Q: A tryptophan sits on a strand of the target, a glyoxalase/bleomycin resistance protein/dioxygenase from Aminomonas paucivorans, and a nanobody is modelled against it. Both chains are numbered sequentially.

The target is: MFRSLVPDLPCADVAATLEFYRELLGFVPSLTLPADPPYHWALARCGEVTLMFQTLSSLTAEFPSLHAGAAGGPLALYLETDRALDLYEHLRNRPELTQPLKETGQGKVEFALTDPDGRVVVLVGDRNPSCQGACPPVQSAP

The starting nanobody is: DVQLVESGGGLVQPGGSLRLSCAASESISNFLYIAWYRQGPGEQRELVAVIVRNGMTNYADSVKGRFTISRDNAKNMVYLLMSNLRPEDTAVYYCNRGEDTPWGQGTQVTVSS

The predicted pose of the binder on its target:
Amino acid sequence: MFRSLVPDLPCADVAATLEFYRELLGFVPSLTLPADPPYHWALARCGEVTLMFQTLSSLTAEFPSLHAGAAGGPLALYLETDRALDLYEHLRNRPELTQPLKETGQGKVEFALTDPDGRVVVLVGDRNPSCQGACPPVQSAP
Amino acid sequence: DVQLVESGGGLVQPGGSLRLSCAASESISNFLYIAWYRQGPGEQRELVAVIVRNGMTNYADSVKGRFTISRDNAKNMVYLLMSNLRPEDTAVYYCNRGEDTPWGQGTQVTVSS
């Protein structure tokens, strides 16, 4: 049985990619190597989701079978959140938002961002989170 | 609170080796990561090695190729094997898992030239 998954995302610029996930999605950097940019590796968390970011050169030194373009197509990440609509209202005018909000059935909505390396990040949530008139305004990530 | 206790430090000549140990008060199999840090005199604590729950490791450039982090879930231990030690590796070494875990006392490594 698998216990967890932590993607290690290849990046042209780890600091720029970390800034994207921190500023737009509320990921909190937990570790960077080195302490100051430029980084070759970083680890960040948001809720129960953990991501790693690594320069392609550092990653291919560890796994020589990897090369740019060898994997085929881009990667899409689906992030389920109870704050999808609130995030959309804050992000709708950002150039990184590349697919507008749409309904996907079963009471769900989604929209998508594109990160600095071209990965699609899909935010998925409920159209009507279970609250009535008293839903709080959008809050900063904790 | 999780408690982490460092040991295995000592005095060693340049080019020598040491293995540091980090004993945890709780099962390490559920920690997202465990990392080794070091702090030289008058310096800030710096990250030198990390092992993530999935087994992935990473290292500061200053120690890459010389240090190896590992763990033994059955013994509830994390290790730092330090090889080809240099005087600049002299520091107090700490392990930590983040999440507001208290820092231990650390273990002194001294590399005398």

How do they meet?

A: The nanobody's CDR2 covers that tryptophan, Trp41, while its CDR1 and CDR3 reach the target's Arg45. Nothing here is measured: all structures are predicted, and each effect is judged from the modelled interface.

Q: What comes of phenylalanine in place of Leu32 and threonine in place of Tyr33, in the nanobody's CDR1?

A: Predicted binding is reduced. Leu32 rests against the target's Arg45 and Thr50, and Tyr33 against its Leu31. The mutant has no reliable placement, so its contacts cannot explain the loss. The starting design remains the current lead.

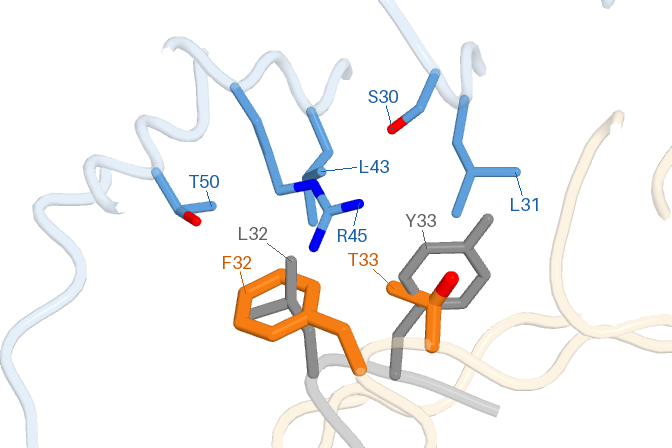
Phe32 and Thr33 near the target's Leu31, Arg45 and Thr50, with old side chains gray, new ones orange and target residues blue. The close-ups each come from a single predicted structure, whose polar contacts are dashed; the text goes by what most predictions agree on, which may be fewer bonds.

Q: What about proline in place of Val50 and isoleucine in place of Val52 in CDR2, with aspartate in place of Glu99 in CDR3?

A: Predicted binding is essentially unchanged, so the lead stays. Pro50 keeps valine's contacts with the target's Leu31 and Trp41, and Asp99 preserves the salt bridge to its Arg45. Ile52 reaches the target's Trp41 as well as Leu43, but the nanobody's Tyr59 loses a backbone hydrogen bond to the target's His40.

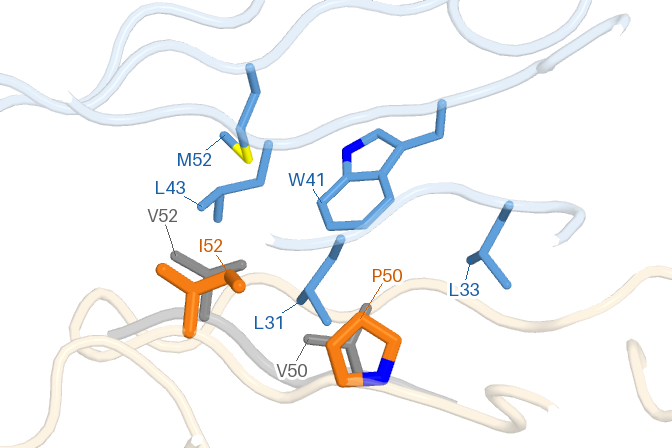
Pro50 and Ile52 with the target's Leu31, Trp41 and Leu43.

Q: And proline in place of Val50, lysine in place of Asn58 and aspartate in place of Glu99?

A: This design outperforms the start in silico and becomes the current lead. Asn58 lies against the target's Leu33 and Trp41 and hydrogen-bonds to His40. The longer, positive lysine keeps Trp41, forms salt bridges with the target's Asp8 and Glu62, and hydrogen-bonds to its Gln54. Since the other mutations also appear in the previous, neutral design, lysine is the likely source of the gain.

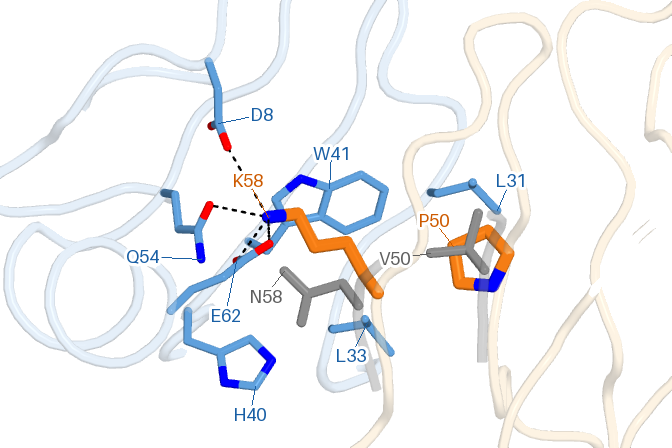
Lys58 and Pro50 with the target's Asp8, Leu31, Trp41, Gln54 and Glu62.

Q: How does it fare with lysine in place of Leu32 and proline in place of Tyr33?

A: Computed binding goes down sharply, with no dependable pose. Lysine may be repelled by the target's Arg45, while proline may distort CDR1 and forfeit tyrosine's packing on the target's Ser30 and Leu31.

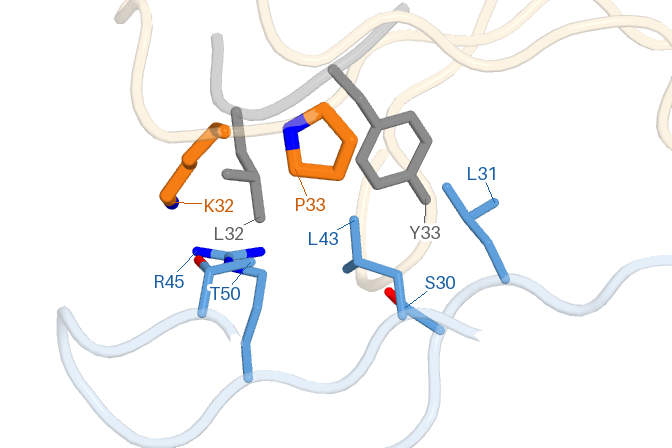
Lys32 and Pro33 near the target's Ser30, Leu31 and Arg45.

Q: And glutamate in place of Leu32, with glutamine in place of Tyr33?

A: Predicted binding holds level, and neither is kept. Glu32 only grazes the target's Arg45, and the nanobody's Asp99 loses its salt bridge there. Gln33 perhaps compensates, hydrogen-bonding to the target's Ser30 and Arg45 while still touching Leu31.

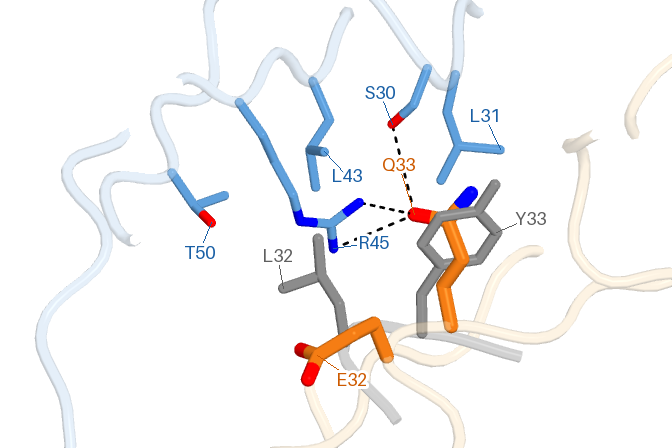
Glu32 and Gln33 with the target's Ser30, Leu31 and Arg45.

Q: What do isoleucine in place of Val52 and lysine in place of Thr57 do in CDR2?

A: Computed binding goes up, making this the current lead. Valine hardly reaches the target's Leu43, whereas the larger isoleucine packs against it. Lys57, like threonine, only skims the target's Glu62, though its charge may suit that acidic neighbour. Either mutation could be responsible.

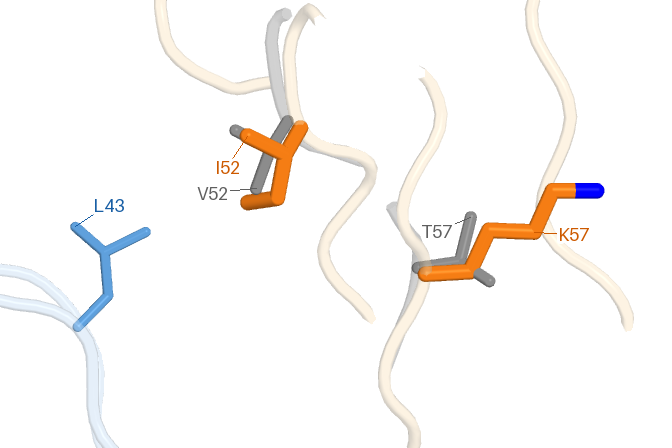
Ile52 and Lys57, shown with the target's Leu43.

Q: What about threonine in place of Asn30 in CDR1 and alanine in place of Thr101 in CDR3?

A: Predicted binding is about the same, and the lead stands. Neither position has a lasting contact with the target, before or after. The nanobody's Asp61 loses a hydrogen bond to the target's His40 at no evident cost.

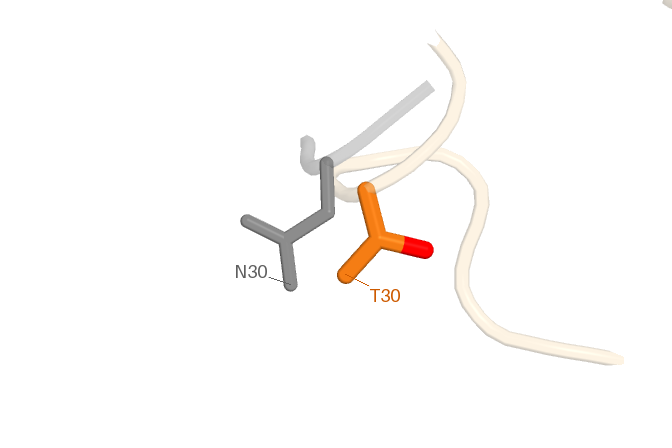
Thr30, with no target residue near enough to draw.

Q: And threonine in place of Asn30, with valine in place of Asn54 in CDR2?

A: The design neither outperforms nor underperforms in silico, so both are set aside. Thr30 still makes no steady contact. Asn54 brushes the target's Val6, and valine merely brushes both Ser4 and Val6.

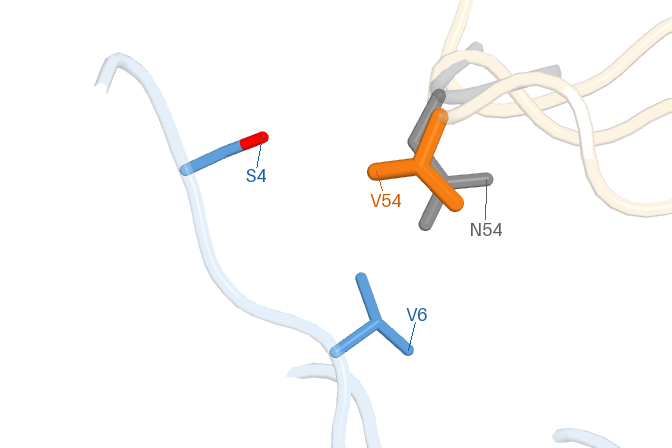
Val54 with the target's Ser4 and Val6.

Q: What follows from glutamate in place of Met56, leucine in place of Lys58 and asparagine in place of Asp99?

A: Predicted binding is greatly reduced, and the nanobody docks differently. Position 56 leaves the target's Met52 for its Leu33 and His40. Leu58 lies on the target's Leu33 and Pro34, without lysine's salt bridges, and Asn99 touches its Arg45 without pairing charges. Losing those charge pairs plausibly unseats the pose.

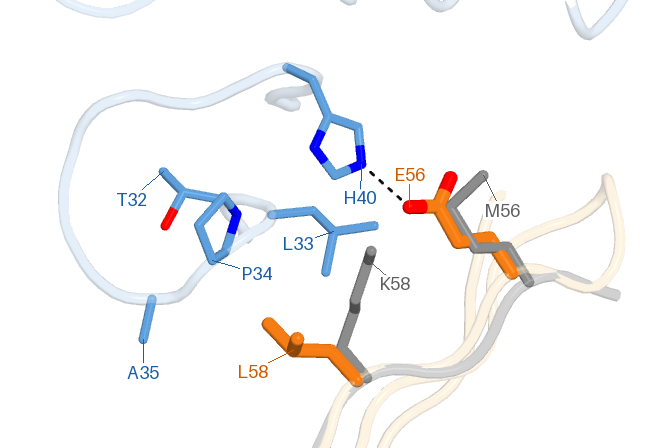
Leu58 and Glu56 with the target's Leu33, Pro34 and His40, the old binder laid onto the new pose.

Q: What about leucine in place of Pro50 and glutamate in place of Tyr59?

A: That design underperforms badly in silico and finds no trustworthy pose. Pro50 nestles against the target's Leu31 and Trp41, where leucine may be too bulky. Tyr59 has only glancing contact with the target's Leu33 and His40, but glutamate could contribute too.

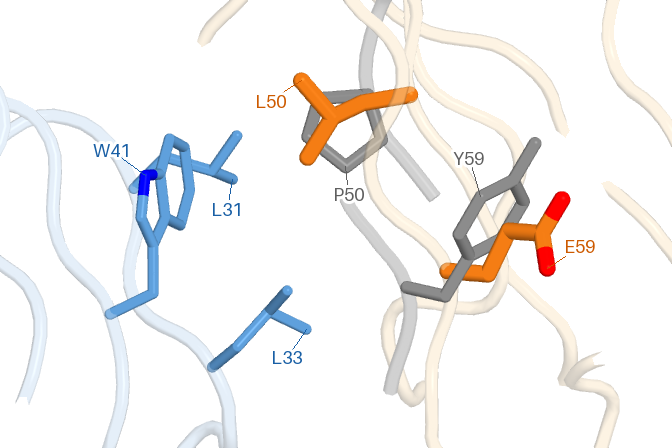
Leu50 and Glu59 near the target's Leu31, Leu33 and Trp41.

Q: And valine in place of Asn54, with alanine in place of Met56?

A: Predicted binding is improved, and this becomes the current lead. Val54 now packs against the target's Val6, Ala56 retains the contact with its Met52, and the nanobody's Ile52 gains its Trp41. Valine made no difference earlier alongside Met56, so the smaller alanine may let this hydrophobic loop settle closer.

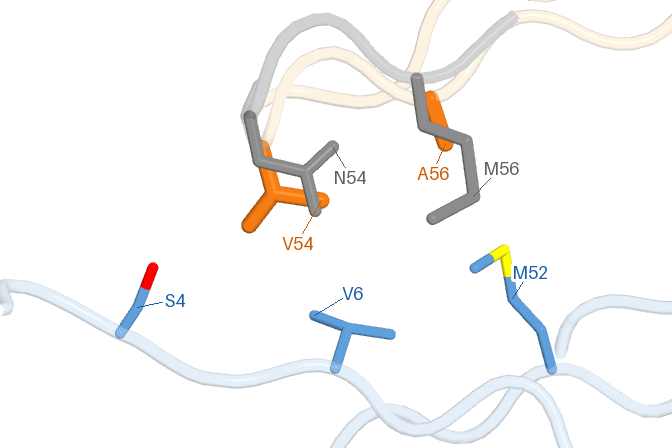
Ala56 and Val54 with the target's Ser4, Val6 and Met52.

Q: What happens with asparagine in place of Ile52 and isoleucine in place of Lys58?

A: Computed binding goes down steeply, leaving no credible pose. Asparagine puts a polar group where isoleucine covers the target's Trp41 and Leu43, and Ile58 cannot pair with its Asp8 and Glu62. Either could account for the drop.

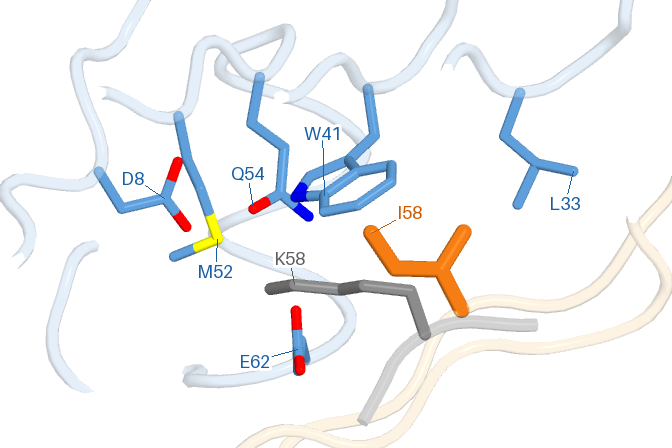
Ile58 near the target's Asp8, Trp41, Gln54 and Glu62.

Q: And phenylalanine in place of Pro50, with glutamine in place of Ala56?

A: Predicted binding is much reduced, and the placement is uncertain. Phenylalanine may crowd the target's Leu31 and Trp41. Glutamine brings a polar tip to its Met52, where methionine and alanine both fit.

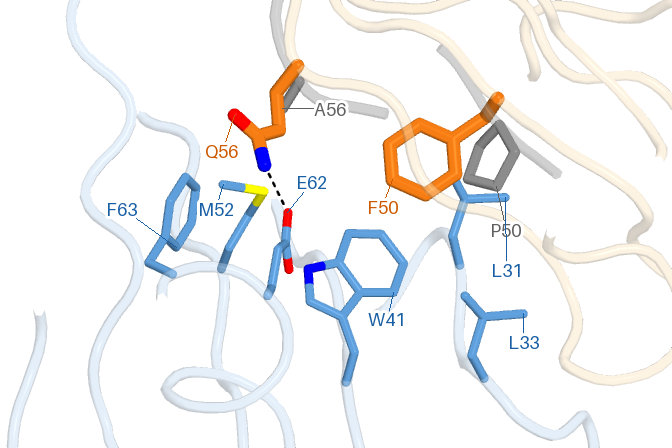
Phe50 and Gln56 near the target's Leu31, Trp41 and Met52.

Q: What about valine in place of Pro50, asparagine in place of Val54 and serine in place of Lys58?

A: It underperforms heavily in silico, without a settled pose. Val50 and Asn54 are starting residues, though the latter gives up valine's packing on the target's Val6. Suspicion falls mainly on serine, which is too short and uncharged to bridge the target's Asp8 and Glu62.

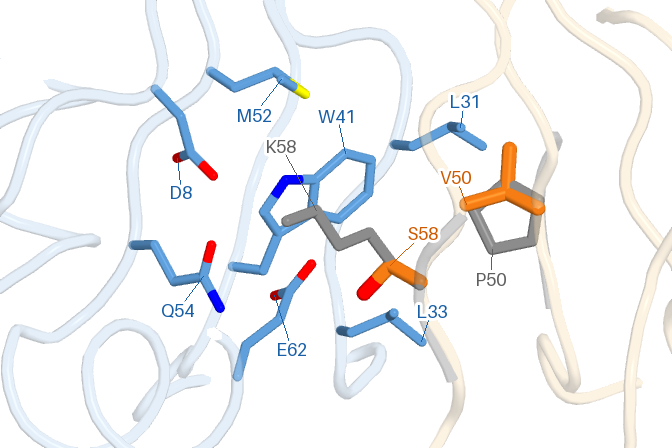
Ser58 and Val50 near the target's Asp8, Trp41 and Glu62, laid onto the earlier design's pose.

Q: And valine in place of Pro50, threonine in place of Lys57 and aspartate in place of Lys58?

A: Computed binding goes far down, again with no reliable placement. Val50 and Thr57 restore starting residues, whereas Asp58 would face the target's Asp8 and Glu62 with a like charge, making repulsion a plausible cause.

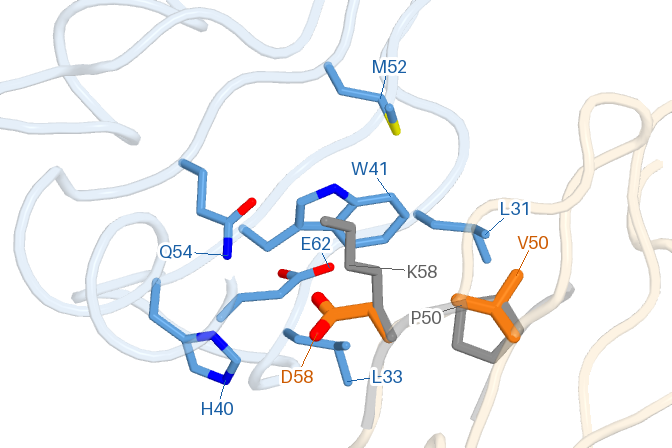
Asp58 and Val50 near the target's Trp41, Gln54 and Glu62, laid onto the earlier design's pose.

Q: Which design comes out best?

A: The lead carrying Pro50, Ile52, Val54, Ala56, Lys57, Lys58 and Asp99. Its predicted binding is greatly improved over the start, although the modelled interface is only moderately confident.

Its sequence is: DVQLVESGGGLVQPGGSLRLSCAASESISNFLYIAWYRQGPGEQRELVAPIIRVGAKKYADSVKGRFTISRDNAKNMVYLLMSNLRPEDTAVYYCNRGDDTPWGQGTQVTVSS

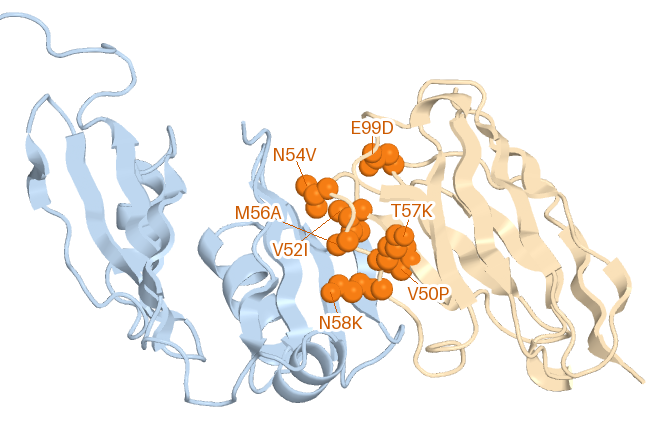
The final complex, with the target pale blue, the nanobody pale orange and side chains that differ from the start as orange spheres.

Q: What does this target want from a binder?

A: The predictions favor lysine at nanobody position 58, lying along the target's Trp41 and reaching its Asp8, Glu62 and Gln54. Around it they favor compact nonpolar side chains: proline or valine at 50 against the target's Leu31 and Trp41, isoleucine at 52 against Trp41 and Leu43, and valine at 54 with alanine at 56 against Val6 and Met52.

The nanobody's framework Leu47 covers the target's Leu31 and Leu33, and an acidic residue at 99 pairs with its Arg45. CDR1 accepts leucine and tyrosine, or glutamate and glutamine, at 32 and 33.

The predictions disfavor removing the positive charge at 58, adding bulk at 50, placing polar groups at 52 or 56, and pairing Phe32 with Thr33 or Lys32 with Pro33. Each of these warnings rests on mutations made together, so their individual costs remain uncertain.